Fitting a nanobody to the helices of a plasmid mobilization protein

A helical surface that mixes greasy side chains with lysines and arginines poses an awkward problem: a binder must cover the hydrocarbon without stranding the charges beside it. The target here, a plasmid mobilization protein from Ruminococcus sp. (possibly a single domain of it), presented such a surface to a nanobody. All structures and binding effects described here were predicted by computation, and none was measured.

Target sequence: MGENTRTIQLHFYVTEKENEIIKERMKQTEIINLSHYLRKMAISGEIFHLDMTDIKNVSRLLNSCSNNLNQYVRLAHETGSIYETDIEDLNERLTEVAKQFKVILKGFVKLMSMADDN

Starting nanobody sequence: QVQLQESGGGLVQAGGSLRLSCAASGRIPLIFTMGWFRQAPGKEREFVTAIDEIYDSTNYADSVKGRFTISRDNAKNTAYLQMNSLKPEDTAVYYCAGSTALNTRLEGDFDYWGQGTQVTVSS

Modelled complex:
């Protein structure tokens, strides 16, 4: 027998709701064999972890950059700098980056909730 | 630097209500969790309530559940604490706090703190 022969059987129970969810998710793929689907998800799938330290660090950096740009805007205004409009544009772009970061985080949290929820 | 400013504290009789506000100064920072802590004389500062923008969830200490309600205006980065059915035991300095951690109630996770506002509930 080759090393690729499947000889080990795995057993587990699911609720009726869990079975419906598994079948619905399998329909969203091209995989029609349940055993094949389960092997692919277990072997190739990833359990998502949201690292709170990284989120905290990125957020602190974005907040720090925002504070710095605000100071530059004040200085540019007080001195009549020709760069005032450019600095305001950068500040608006940073605000949009922060907004999109929130959208990404909300998406991850929603995905993680669906994976845990029955 | 982002600073939090509390308002709405004061003296109220037992059974009364107060509404606290907490606003962040400056351009809108990334603060995902906003909350309230309180410190009574001679006691350690304790968690009261928090609201998270990302999980869209709220958390309450057991001692205030059903009486206090937290809400947040995310566009303004302002949190509100509605305190109803106040008791003398609620007398404390109330601190607004903000965190870049998600859905936290741990004091050590809060990076931004207000100066505190006194709430006094008389008999």

Residues are numbered sequentially along each chain, without an antibody numbering scheme. At the start, the nanobody's CDR1 laid L30 and F32 across the target's helices, while its R27 paired with target E88. In CDR2, E53 paired with target K102 and K106, and I54 and Y55 reached target V109. CDR3 met the target between M52 and N63. Every change below was in the nanobody, and each variant was built from and compared with the best design so far.

R27L+F32W+Y55E was predicted to destabilize the complex, and the variant could not be placed reliably. It removed the salt bridge to target E88, enlarged a ring seated among target I55, F101 and L105, and put a carboxylate where tyrosine had covered target V109. Any of these could have been costly.

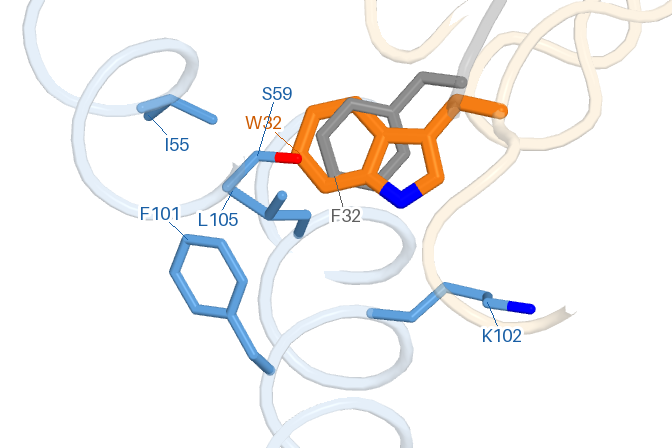
F32W is shown with target I55, S59, F101, K102 and L105, with the old side chain gray, the new one orange and target residues blue. Throughout, dashed lines are the polar contacts of just the one model drawn; only those that persist from model to model count as bonds in the text.

R27L+T100S+D109W left predicted stability essentially unchanged and was not kept. Nanobody L27 gave up the link to target E88 and only grazed S66, while S100 made glancing contacts around target S59. W109 lay against target K56, whose salt bridge passed from nanobody D109 to D111. Neither original ion pair seemed indispensable, although gains and losses may have cancelled.

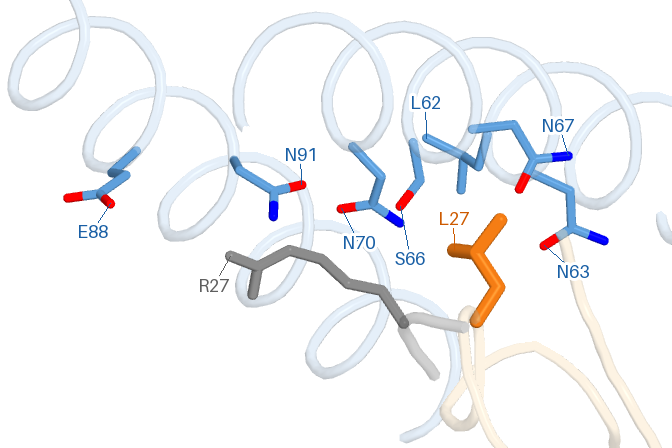
R27L is shown with target residues including S66, N70, E88 and N91.

L30I was predicted to stabilize the complex and became the best design so far. Isoleucine kept leucine's contacts with target S59, L62, A98 and K102, along with the backbone hydrogen bond to N63, and took over contact with F101 from nanobody F32. Nearby, the backbones of nanobody R27 and P29 gained hydrogen bonds to target N70 and K102, respectively. Branching closer to the backbone probably suited this hollow and helped settle the loop.

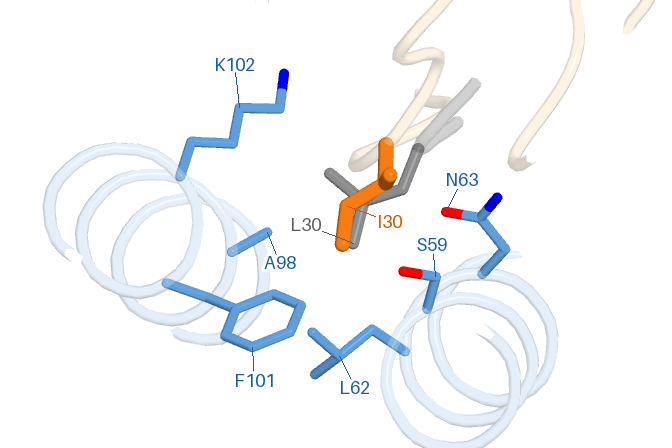
L30I is shown with target S59, L62, N63, A98, F101 and K102.

With L102F, the prediction was a strongly destabilized complex. The ring kept leucine's contact with target M52 and added I55, but over in CDR1, R27 lost its hydrogen bonds to target N70 and T95, and P29 left N63. A rigid ring may have fitted here only by displacing the rest of the binder.

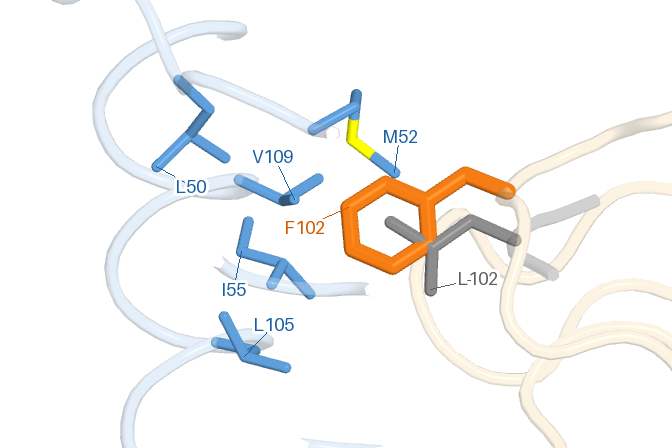
L102F is shown with target L50, M52, I55, L105 and V109.

P29D was also predicted to destabilize the complex severely. Proline had rested against target N63 and S66, whereas aspartate lay by K99 in a shifted pose. Its backbone still bonded to target K102, but nanobody R27 lost hydrogen bonds and I30 slid away from target S59 toward L94. A charged side chain was apparently a poor substitute for a nonpolar one here, even with lysines nearby.

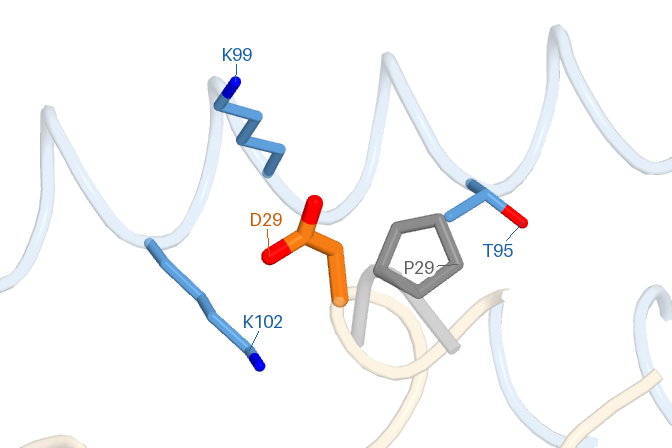
P29D is shown with target T95, K99 and K102, with the old binder laid onto the new pose.

For Y55F+L102F+L106F, the model predicted major destabilization and found no dependable binding arrangement. Nanobody Y55 had covered target V109, while L106 had no consistent partner. The variant included L102F, already damaging alone, so it said little about the other changes.

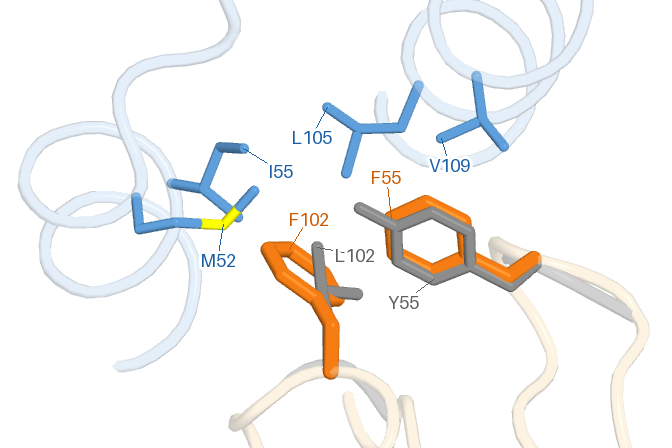
L102F and Y55F are shown with target M52, I55, L105 and V109, with the variant laid onto the earlier design's pose.

Shortening a side chain with E53D was predicted to destabilize the complex. Glutamate had formed salt bridges with both target K102 and K106, but aspartate reached only K102, and the backbone bond from nanobody P29 to that lysine disappeared. Since the charge was the same, reach was the likely issue.

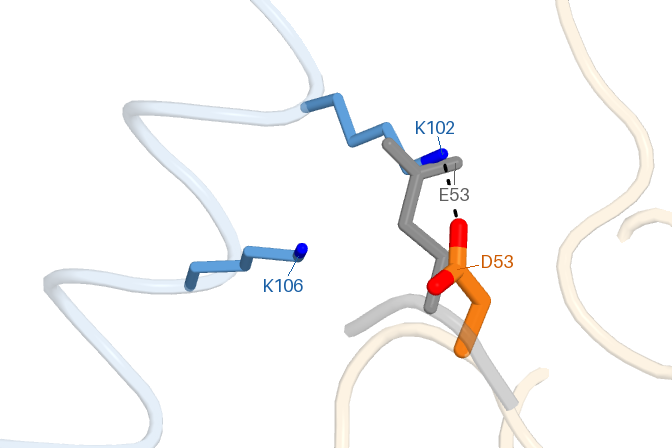
E53D is shown with target K102 and K106.

P29S+I30M+Y112N brought a large predicted destabilization. The pose shifted, with S29 moving beside target K99 and M30 leaving isoleucine's hollow for target L94, T95 and A98. Nanobody N112 lost tyrosine's hydrogen bond to target N63. The drift resembled that seen with P29D, though no single change could be blamed.

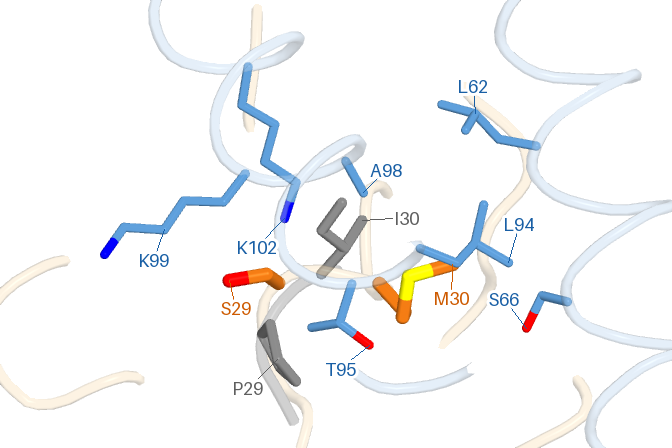
I30M and P29S are shown with target residues including L62, L94, T95, A98 and K99, with the old binder laid onto the new pose.

Trimming a carbon with I28V was predicted to destabilize the complex. Isoleucine had merely brushed target N63, whereas valine met T95, A98 and K99. Meanwhile nanobody R27 lost its hydrogen bonds to target N70 and T95, and P29 left N63. This suggested that I28 mattered more for the shape of the loop than for its own contact.

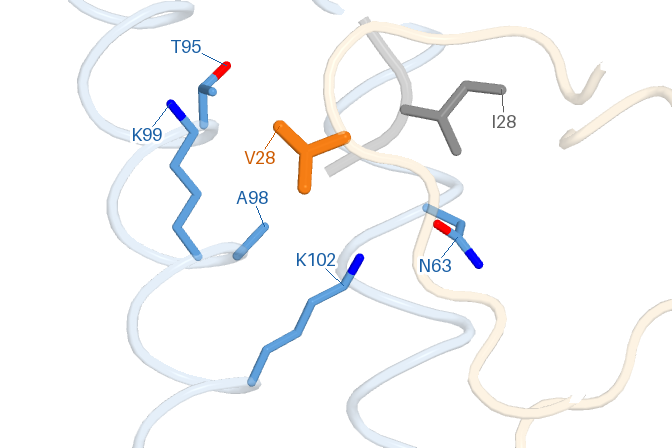
I28V is shown with target N63, T95, A98, K99 and K102.

G26A+P29L+T100L was predicted to stabilize the complex and was carried forward. L29 kept proline's contact with target S66, extended onto L94, T95 and A98, and made backbone hydrogen bonds to both N63 and K102. A26 lightly touched target S66 and N70, and L100 lay against S59 as threonine had. Nanobody R27 left target E88 and N91 to settle along S66, N67 and N70. The added nonpolar burial at position 29 was a plausible source of the gain, but it was never tested alone.

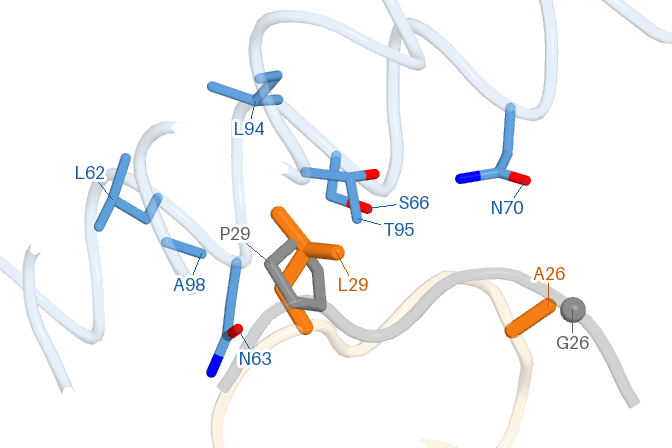
P29L and G26A are shown with target residues including N63, S66, N70, L94, T95 and A98.

Predicted stability fell steeply with L29I+F32L+Y112L, which destabilized the modelled complex and shifted its pose. I29 lost leucine's seat and backbone bonds, retaining only a faint contact with target K102. L32 left target I55 and S59 and lay against L105 and V109, while L112 could not replace tyrosine's hydrogen bond to N63. All the new side chains were hydrophobic, so greasiness without the matching shape seemed insufficient.

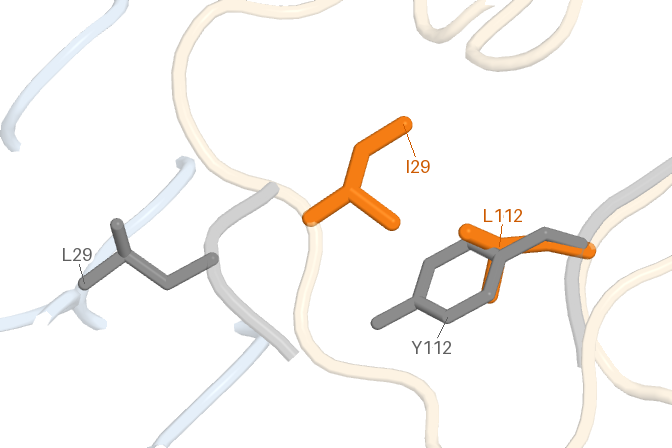
L29I and Y112L are shown with the old binder laid onto the new pose and no target residue near enough to draw.

L100F was predicted to destabilize the complex. Leucine had touched target S59, and the ring spread onto K56, R60 and N63 as well. The extra contact did not explain the loss, though covering charged and polar groups without replacing their water may have carried a cost.

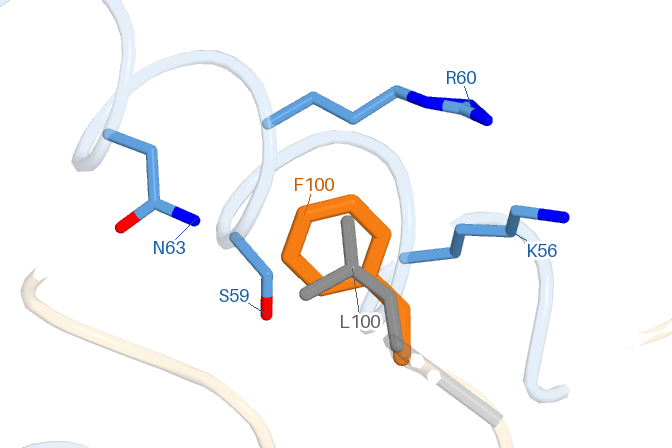
L100F is shown with target K56, S59, R60 and N63.

The combination I28R+L100Q+Y112F was predicted to destabilize the complex heavily, and no trustworthy pose emerged. It put a charge into CDR1, made the side chain over target S59 polar, and removed the hydroxyl that had bonded to target N63. Their separate effects could not be resolved.

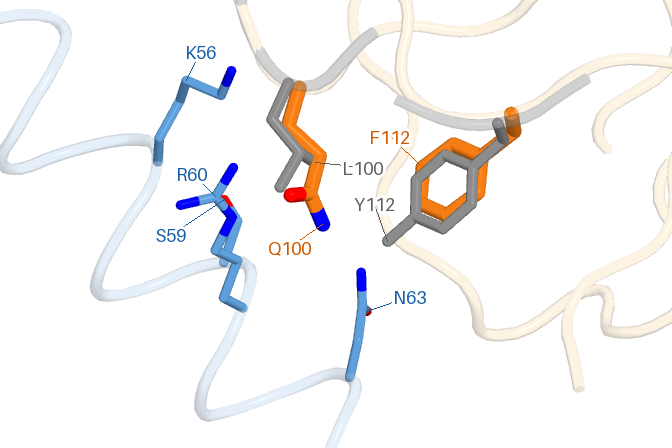
L100Q and Y112F are shown with target K56, S59, R60 and N63.

A26L+I30R+Y55V likewise produced a large predicted destabilization, with the binder's placement uncertain. Arginine was an obvious suspect, since I30 had sat against target L62, A98 and F101, beside the positive K102. The added bulk near target S66 and N70, or the smaller side chain over V109, could also have contributed.

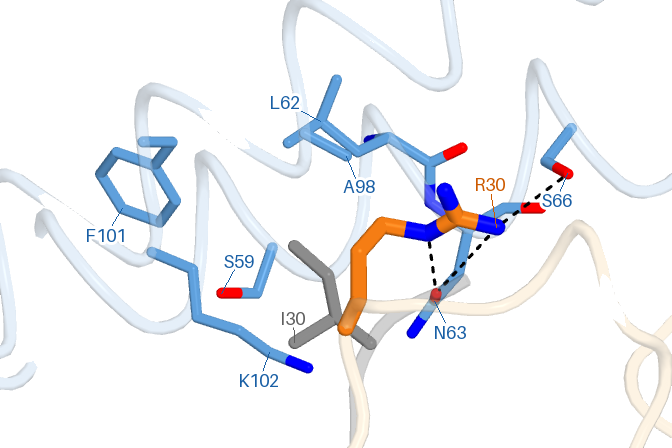
I30R is shown with target residues including L62, A98, F101 and K102.

A101D+L102M+Y112F was predicted to stabilize the complex and became the best design so far. Where alanine had only skimmed target M52, D101 formed a salt bridge with K56. M102 extended leucine's contact with target M52 to L50, I55 and L105, perhaps because a flexible chain could follow a surface that phenylalanine's ring could not. F112 lost the hydrogen bond to target N63, which was evidently dispensable in this combination. Credit could not be divided among the changes.

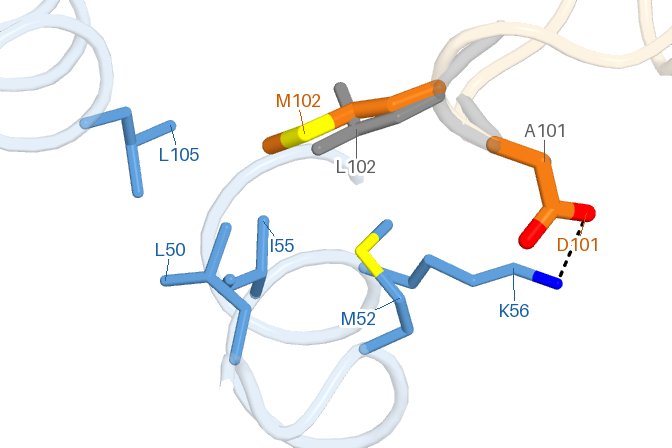
L102M and A101D are shown with target L50, M52, I55, K56 and L105.

A26G+I30L+D101L was predicted to destabilize the complex greatly. G26 lost alanine's light contacts, and nanobody R27 lost its hold on target S66 and N67. L101 gave up the salt bridge to target K56, and nanobody D111 picked up that lysine without rescuing the variant. L30 touched the same residues as isoleucine, so contacts did not distinguish them, although the earlier single change had favored isoleucine.

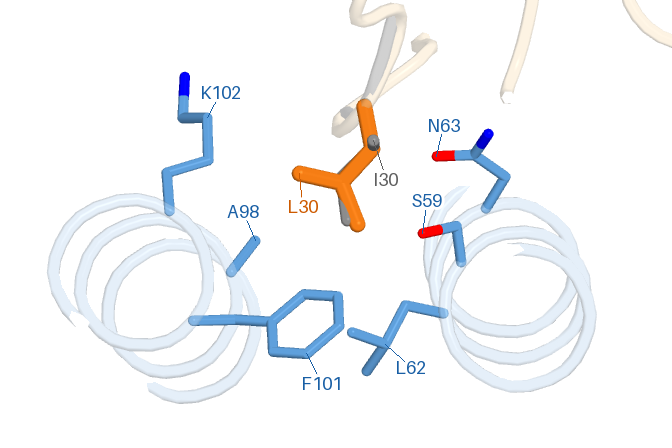
I30L is shown with target S59, L62, N63, A98, F101 and K102.

The best design overall carried G26A+P29L+L30I+T100L+A101D+L102M+Y112F. It was predicted to form a much more stable complex than the starting nanobody, with moderate confidence in the modelled interface.

Final nanobody sequence: QVQLQESGGGLVQAGGSLRLSCAASARILIIFTMGWFRQAPGKEREFVTAIDEIYDSTNYADSVKGRFTISRDNAKNTAYLQMNSLKPEDTAVYYCAGSLDMNTRLEGDFDFWGQGTQVTVSS

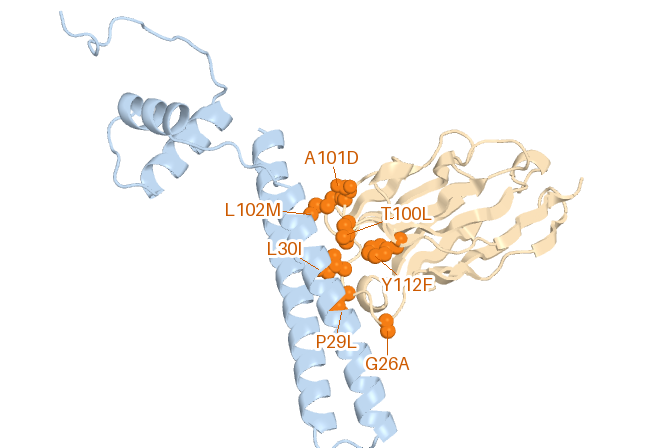
The whole final complex is shown with the target pale blue, the binder pale orange and side chains that differ from the start as orange spheres.

Taken together, the predictions favored a close-fitting nonpolar CDR1, with leucine at 29 against target L94, T95 and A98, isoleucine at 30 against L62 and F101, and backbone hydrogen bonds to N63 and K102. Nanobody I28 was worth keeping, apparently for loop shape, while F32, I54 and Y55 covered the target's I55, L105 and V109. In CDR3, the favored design had leucine at 100 and a flexible methionine at 102 over target L50, M52 and I55. Acidic side chains suited positions where they could reach lysines: glutamate at 53 for target K102 and K106, and aspartate at 101 for K56. Support for L29, L100, D101 and M102 came only from combined changes. The predictions argued against phenylalanine at 100 or 102, a shorter acid at 53 and an acid at 29, and against changes that added local contact while pulling CDR1 out of its seat.